# Reshaping an antibody interface with ribosomal protein eL38

The target is eL38, a protein of the large ribosomal subunit in amniotes, and the binder is an antibody Fv.

Target sequence: PPVSWGWGVGAVVRAQAVVRALSLCFAFQPRKIEEIKDFLLTARRKDAKSVKIKKNKDNVKFKVRCSRYLYTLVITDKEKAEKLKQSLPPGLAVKELK

Starting antibody: VH: EVQLVESGGGLVQPGGSLRLSCAASGFTISAAHMHWVRQAPGKGLEWVASIWVIVGGTSYADSVKGRFTISADTSKNTAYLQMNSLRAEDTAVYYCARFKRLKDNSDSSVYTSTIPYWGQGTLVTVSS VL: DIQMTQSPSSLSASVGDRVTITCRASQSISNYLAWYQQKPGKAPKLLIYSASSLQSGVPSRFSGSRSGTDFTLTISSLQPEDFATYYCQQSSSQQVTFGQGTKVEIK

Modelled complex:
Amino acid sequence: PPVSWGWGVGAVVRAQAVVRALSLCFAFQPRKIEEIKDFLLTARRKDAKSVKIKKNKDNVKFKVRCSRYLYTLVITDKEKAEKLKQSLPPGLAVKELK
Amino acid sequence: EVQLVESGGGLVQPGGSLRLSCAASGFTISAAHMHWVRQAPGKGLEWVASIWVIVGGTSYADSVKGRFTISADTSKNTAYLQMNSLRAEDTAVYYCARFKRLKDNSDSSVYTSTIPYWGQGTLVTVSS
Amino acid sequence: DIQMTQSPSSLSASVGDRVTITCRASQSISNYLAWYQQKPGKAPKLLIYSASSLQSGVPSRFSGSRSGTDFTLTISSLQPEDFATYYCQQSSSQQVTFGQGTKVEIK
């Protein structure tokens, strides 16, 4: 039967498509990283594209964009944040936001 | 003042080994990217190896992979290059270098990395 | 791998001349290109980073520019201390690649 009529078959395909779409939505949400070393290893990945740095009143946020996820590290110690900035991979684009 | 002082070069026979040292002062290597760059007599600059000290990550040029090992001792603020199975083509002046992330003159919100700090080099001669 | 092709390999010039050295990348490296000066027996000295940013302490007669994957180092009025070998270097990847060098000699 080349006709695609079939509520059962069509409903199953649409349900699976919805589940896959929801999974992709979760895949694009920011991921929090807790440790500086893990952030640096993530920034070294071949699919890491850029790092953005946001200095807030009480912390400094580092965000590394990879193909699927945006990974975020929050640092409250400004001296550690400066050391992290200097430790980022040499070829990685780094921008400080205002 | 940032200084890098290489040592350990010398004359060695093919197949031999040497260990180069790069003593750093004026900064702490624990958060640094340290590099070895060599220059054969009359030739251009060739990158050899890098160490990302804080995470222990290393990378090597294909010409030295498997024979050379870069390492660091943070308690001595010193980087090392262990060179094994040396060949005549390894004859060169070996420079220790440090990458640093500098602000772009035209857009101060952007940082780029470059190599503003070099040691004076140590000569390695591999000869029968 | 990113290959850097530098030209010319050598040139002869007189004091006061305008000198241009070109470096071409085998693929896009954005502005992640540096220029170094090296004199015999000495370590390289950083001149230009980020394609056109002048390093502190470097005379303003040195300038850098970019057009696509072509990068240019210009010395607007050559001085006696500028006779040296110049290298370009890309920093857009984890690996470091240098051009083969351009020797600038007195005519």

The site spans a helix bearing Lys37, Leu40, Leu41 and Arg44, a second helix around Lys83 to Ser87, the Leu88 to Leu92 loop, and the Ala93 to Glu96 strand. Antibody residues are always labeled heavy or light, and all others are the target's. Numbering runs sequentially along each chain.

All structures are modeled, and every verdict on binding is a prediction drawn from them. Each step is compared with the baseline, the best design so far.

## Step 1: heavy Arg101Leu and light Gln94Phe

The predicted effect is strongly positive, and both mutations enter the baseline. Heavy Leu101 trades arginine's hydrogen bonds to the target backbone for packing against Lys85 and Gln86. Light Phe94 rests on Pro89 and Pro90, whereas glutamine only grazed Arg44. Aromatic rings suit proline surfaces, though either mutation could supply the gain.

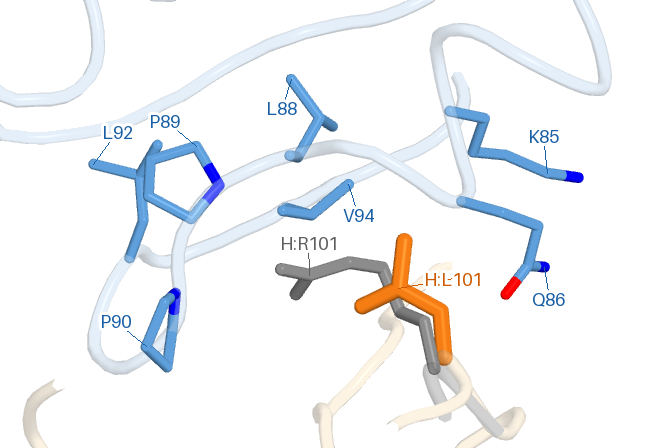
Heavy Arg101Leu beside Lys85, Gln86 and Leu88, with the old side chain gray, the new one orange and target residues blue. Throughout, dashed lines are the polar contacts of just the one model drawn; the text counts only contacts that most of the models share.

## Step 2: heavy Phe99Val and heavy Tyr111Arg

This pair is predicted to weaken binding sharply and is discarded. No reliable pose emerges. Valine may lose phenylalanine's packing on Pro90, while arginine would bring positive charge where tyrosine lay against the positive Lys85.

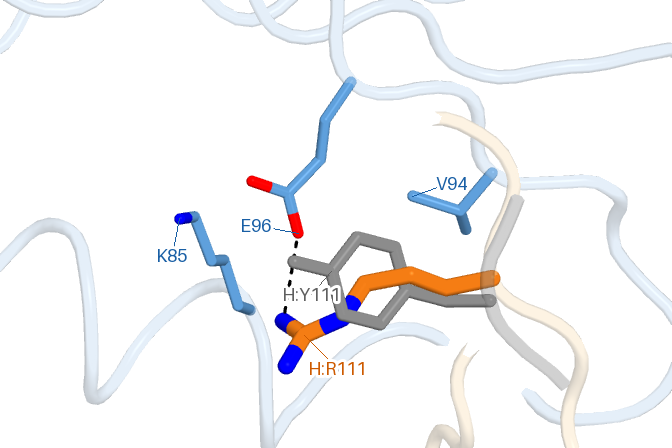
Heavy Tyr111Arg with Lys85, Val94 and Glu96.

## Step 3: heavy His33Asn and heavy Ile54Asp

The predicted effect is strongly negative, so the baseline stands. Heavy His33 hydrogen-bonds to the Ser87 and Leu88 backbone, and heavy Ile54 touches Leu40. The variant cannot be placed confidently, but asparagine may miss those bonds, and charged aspartate is a poor partner for leucine.

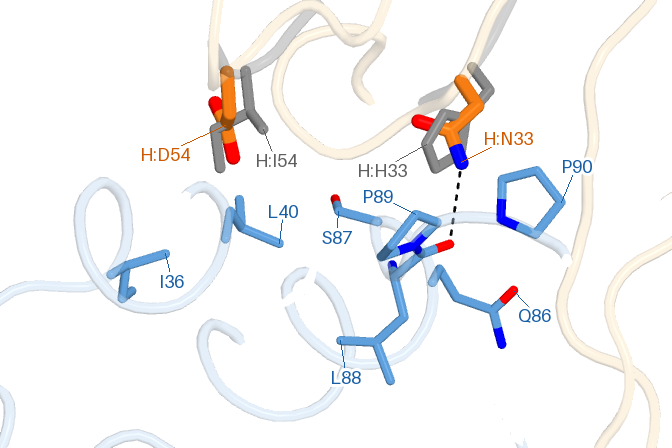
Heavy His33Asn and heavy Ile54Asp with Leu40, Ser87 and Leu88.

## Step 4: heavy Tyr111Phe and light Ser93Gly

Predicted binding hardly changes, and neither mutation is kept. Heavy Phe111 loses the hydrogen bonds to Lys85 and Glu96 but retains its packing and backbone bond to Val94, suggesting the hydroxyl is dispensable. Light position 93 only brushes Pro90 either way.

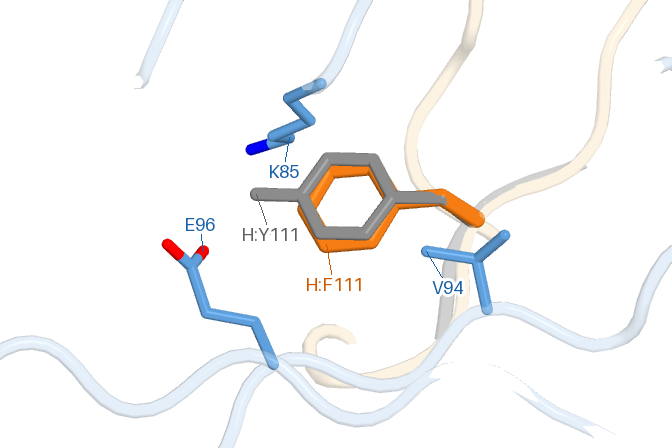
Heavy Tyr111Phe with Lys85, Val94 and Glu96.

## Step 5: heavy His33Phe and light Ser92Phe

Binding is predicted to weaken greatly, and the pair is dropped. Heavy Phe33 lies against Pro89 and Pro90 but cannot make histidine's hydrogen bonds. That loss may outweigh a new backbone bond between light Phe92 and Gly91.

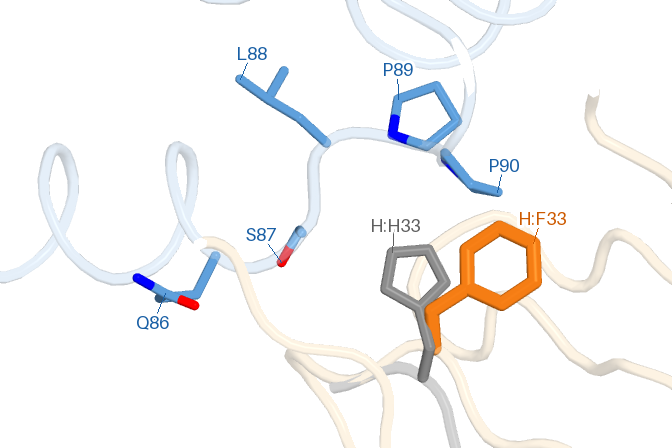
Heavy His33Phe beside Gln86 through Pro90.

## Step 6: heavy Val55Leu and heavy Tyr111Met

These mutations are predicted to strengthen binding and join the baseline. The longer heavy Leu55 reaches Lys37 as well as Leu40 and Leu41. Heavy Met111 preserves packing on Lys85 and Val94 and the backbone bond to Val94, again suggesting that nonpolar contact suffices there.

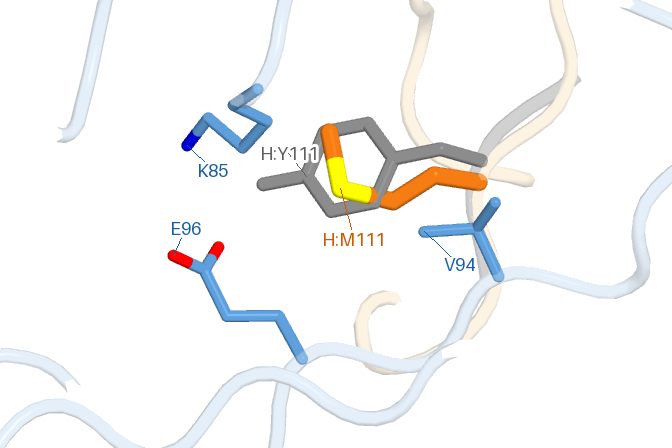
Heavy Tyr111Met with Lys85, Val94 and Glu96.

## Step 7: heavy Gly57Glu and heavy Phe99Met

The predicted effect is positive, and both are carried forward. Where glycine had no stable contact, heavy Glu57 forms a salt bridge with Arg44. Heavy Met99 touches Pro90 as phenylalanine did. The charge pair is a plausible explanation, though it is not tested alone.

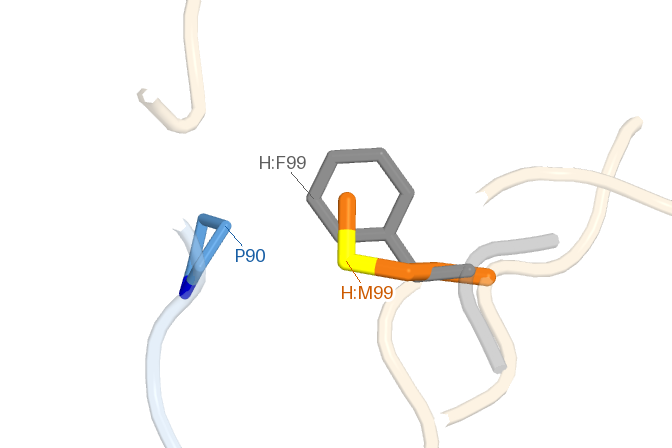
Heavy Phe99Met beside Pro90.

## Step 8: heavy Leu101Glu and heavy Lys103Leu

A large negative effect is predicted, so the baseline holds. Heavy Glu101 loses leucine's Lys85 packing and backbone bond to Gln86, while heavy position 103 stays peripheral. Heavy Ser109 switches its backbone partner from Glu96 to Val94, suggesting that CDR-H3, the third heavy-chain binding loop, slips along the strand.

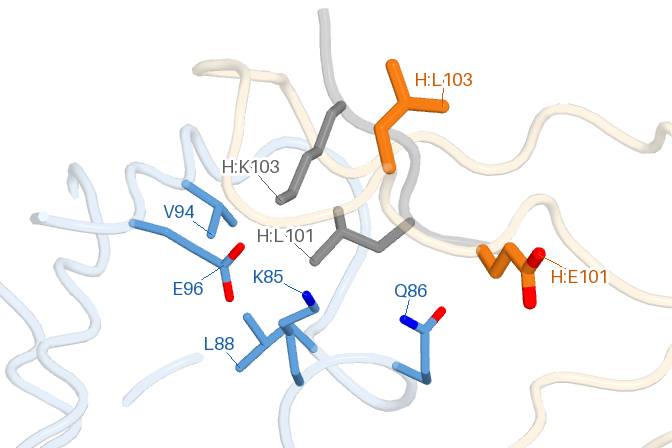
Heavy Leu101Glu and heavy Lys103Leu with Lys85, Gln86 and Glu96.

## Step 9: heavy His33Tyr and heavy Ser113Tyr

Together these are predicted to weaken binding severely, and neither stays. Heavy Tyr113 adds hydrogen bonds to the Gln86 and Leu88 backbone, but histidine's bonds vanish, as do a bond from heavy Trp52 to Ser87 and heavy Met99's Pro90 contact. Two large rings may crowd this region.

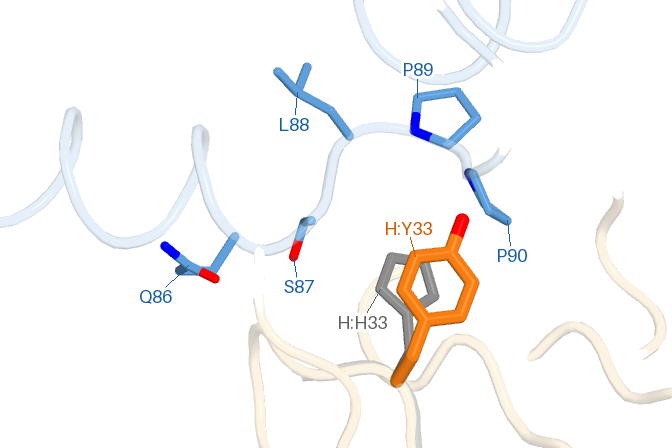
Heavy His33Tyr beside Gln86 through Pro90.

## Step 10: heavy Lys103Pro and light Ser93Gly

The predicted effect is neutral, leaving the baseline in place. The original residues only skim Glu96 and Pro90, respectively, so there is probably little to lose, although heavy Met111 gives up its Lys85 contact.

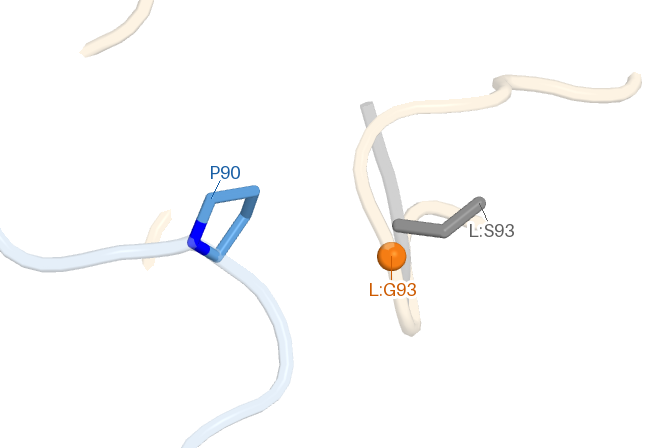
Light Ser93Gly beside Pro90.

## Step 11: heavy Thr28Asp and heavy Ser109Trp

Much weaker binding is predicted, and the pair is set aside. Heavy Asp28 gains a salt bridge to Lys83, while heavy Trp109 packs along the strand, its backbone pairing with Val94 instead of Glu96. Packing on Arg44, Lys85 and Lys95 is lost elsewhere, so the rearrangement may cost more than it adds.

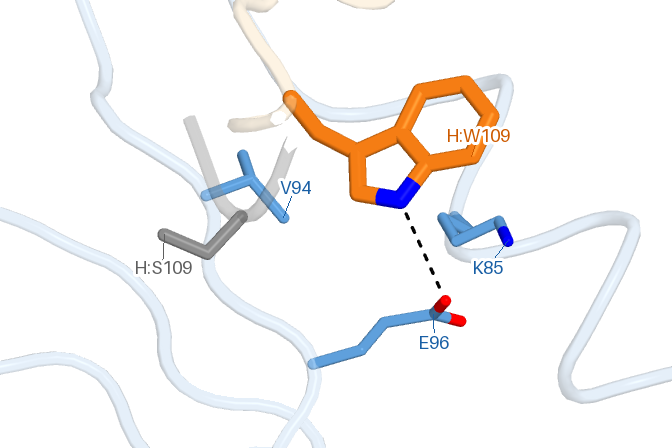
Heavy Ser109Trp with Lys85, Val94 and Glu96, the old binder overlaid on the new pose.

## Step 12: heavy Ile54Leu and heavy Leu101Arg

Predicted binding stays level, and the baseline is retained. Heavy Leu54 still touches Leu40, and heavy Arg101 regains hydrogen bonds to the Lys85, Leu88 and Pro89 backbone. Arginine's apparent acceptability hints that step 1 owed much to light Phe94.

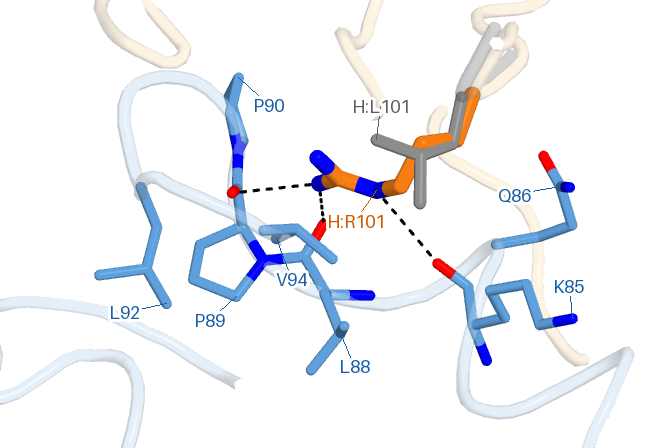
Heavy Leu101Arg with Lys85, Leu88 and Pro89.

## Step 13: heavy Val110Ser and light Ser92Leu

No clear change is predicted, and neither is adopted. Heavy Ser110 replaces packing on Lys95 with a hydrogen bond, and heavy Asp107 gains a salt bridge to that lysine, perhaps an even trade. Light position 92 remains marginal.

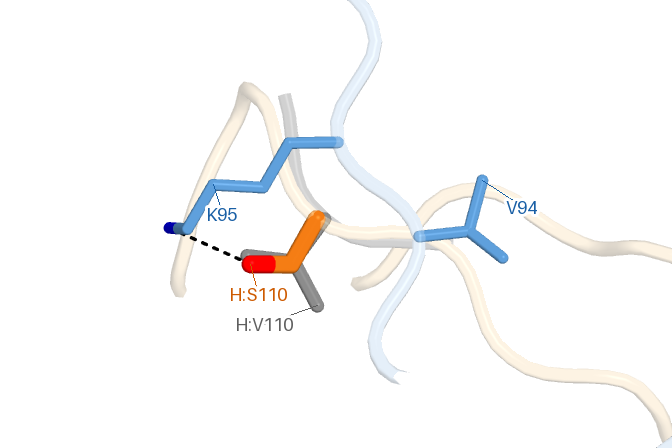
Heavy Val110Ser beside Val94 and Lys95.

## Step 14: heavy Lys100Ala and light Ser92Leu

The predicted effect is negative, so both are dropped. Neither position makes much contact before or after, yet heavy Ser109 shifts from Glu96 to Val94 and packing on Arg44 and Lys95 disappears. Since step 13 tolerates light Leu92, heavy Lys100 may help shape CDR-H3.

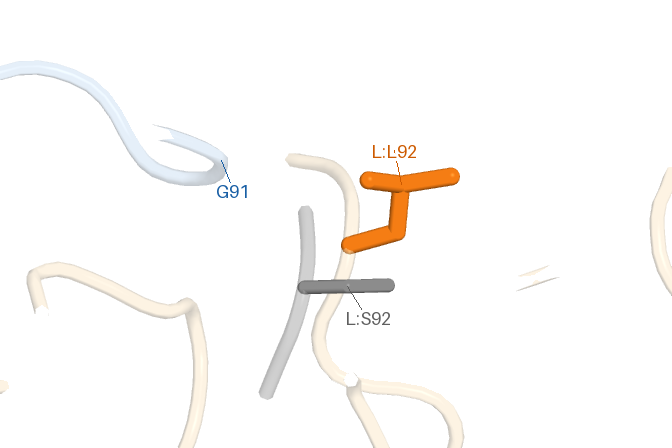
Light Ser92Leu beside Gly91.

## Step 15: heavy His33Tyr and heavy Leu101Arg

This combination is predicted to weaken binding and is not kept. Heavy Arg101 repeats its step 12 contacts, which points to the tyrosine. Heavy Tyr33 bonds to the backbone of Ser87 but not Leu88, and heavy Trp52 loses a bond to Ser87.

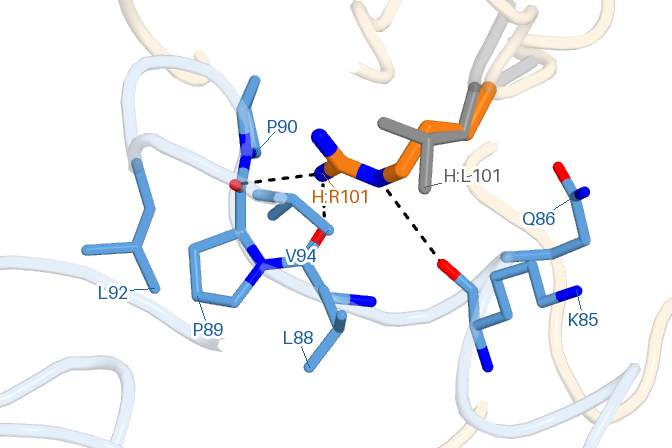
Heavy Leu101Arg with Lys85, Leu88 and Val94.

## Step 16: heavy Ser109Asp and heavy Ser113Asn

A strongly negative effect is predicted, and the baseline remains. Heavy Ser109 pairs with the Glu96 backbone, and heavy Ser113 sits against Pro90. Aspartate might repel Glu96 and asparagine might crowd the proline, but there is no dependable pose to check.

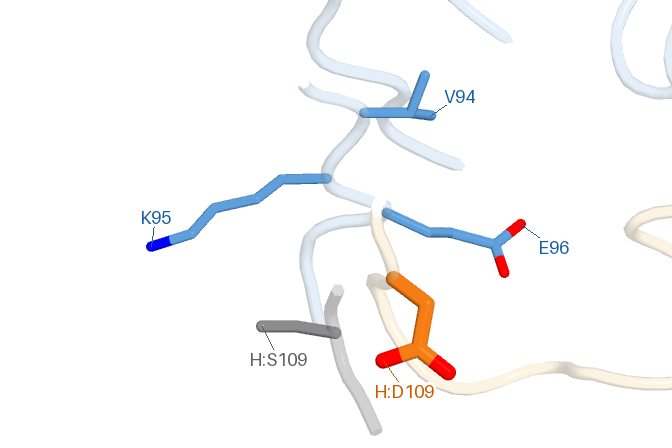
Heavy Ser109Asp beside Val94 through Glu96, the variant overlaid on the earlier design's pose.

## Step 17: heavy Val110Gly and light Ser92Leu

The predicted effect is negligible, so nothing is carried forward. Heavy Gly110 gives up packing on Lys95, while light Leu92 gains a backbone bond to Gly91. These changes may cancel, or both may be minor.

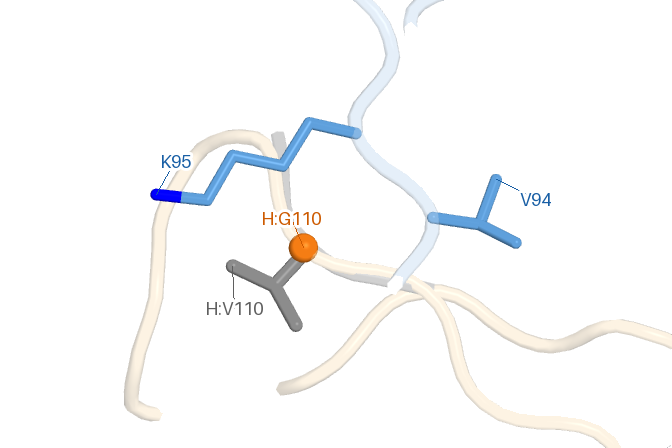
Heavy Val110Gly beside Val94 and Lys95.

## Step 18: heavy Trp52Phe and heavy Ser109Glu

Binding is predicted to weaken sharply, and the pair is rejected. Lacking tryptophan's ring NH, heavy Phe52 makes no hydrogen bonds to Ser87, and both it and light Phe94 lose Pro89. Heavy Glu109 keeps the backbone pairing with Glu96 but brings like charges together. Either could be responsible.

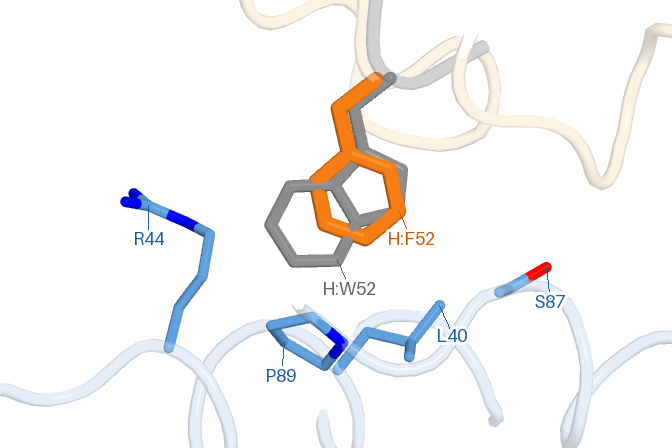
Heavy Trp52Phe with Leu40, Arg44, Ser87 and Pro89.

## What eL38 wants from a binder

The best design comes from step 7 and is predicted to bind far better than the start. It carries light Gln94Phe and the heavy mutations Val55Leu, Gly57Glu, Phe99Met, Arg101Leu and Tyr111Met.

Final antibody: VH: EVQLVESGGGLVQPGGSLRLSCAASGFTISAAHMHWVRQAPGKGLEWVASIWVILGETSYADSVKGRFTISADTSKNTAYLQMNSLRAEDTAVYYCARMKLLKDNSDSSVMTSTIPYWGQGTLVTVSS VL: DIQMTQSPSSLSASVGDRVTITCRASQSISNYLAWYQQKPGKAPKLLIYSASSLQSGVPSRFSGSRSGTDFTLTISSLQPEDFATYYCQQSSSFQVTFGQGTKVEIK

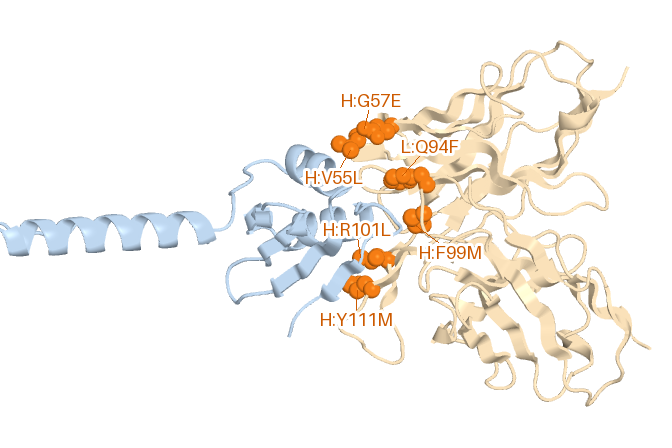
The final complex, with the target pale blue, the binder pale orange and changed side chains as orange spheres.

Because mutations come in pairs, individual preferences are inferences. Around Ser87 and Leu88, the predictions favor the hydrogen-bonding rings of heavy His33 and heavy Trp52. Over Pro89 and Pro90, they favor aromatic light Phe94, alongside nonpolar heavy Met99 and small heavy Ser113. The first helix suits aliphatic residues at heavy positions 54 and 55, with heavy Glu57 facing Arg44.

Along the strand, the predictions favor backbone pairing from heavy Ser109 to Glu96 and from a hydrophobic heavy position 111 to Val94. Heavy position 101 accepts leucine or arginine, while heavy position 110 and light position 93 tolerate smaller residues.

They disfavor replacing heavy His33 or heavy Lys100, placing acids at heavy positions 54, 101 or 109, and adding bulk at heavy positions 109 or 113, even when that bulk makes new contacts.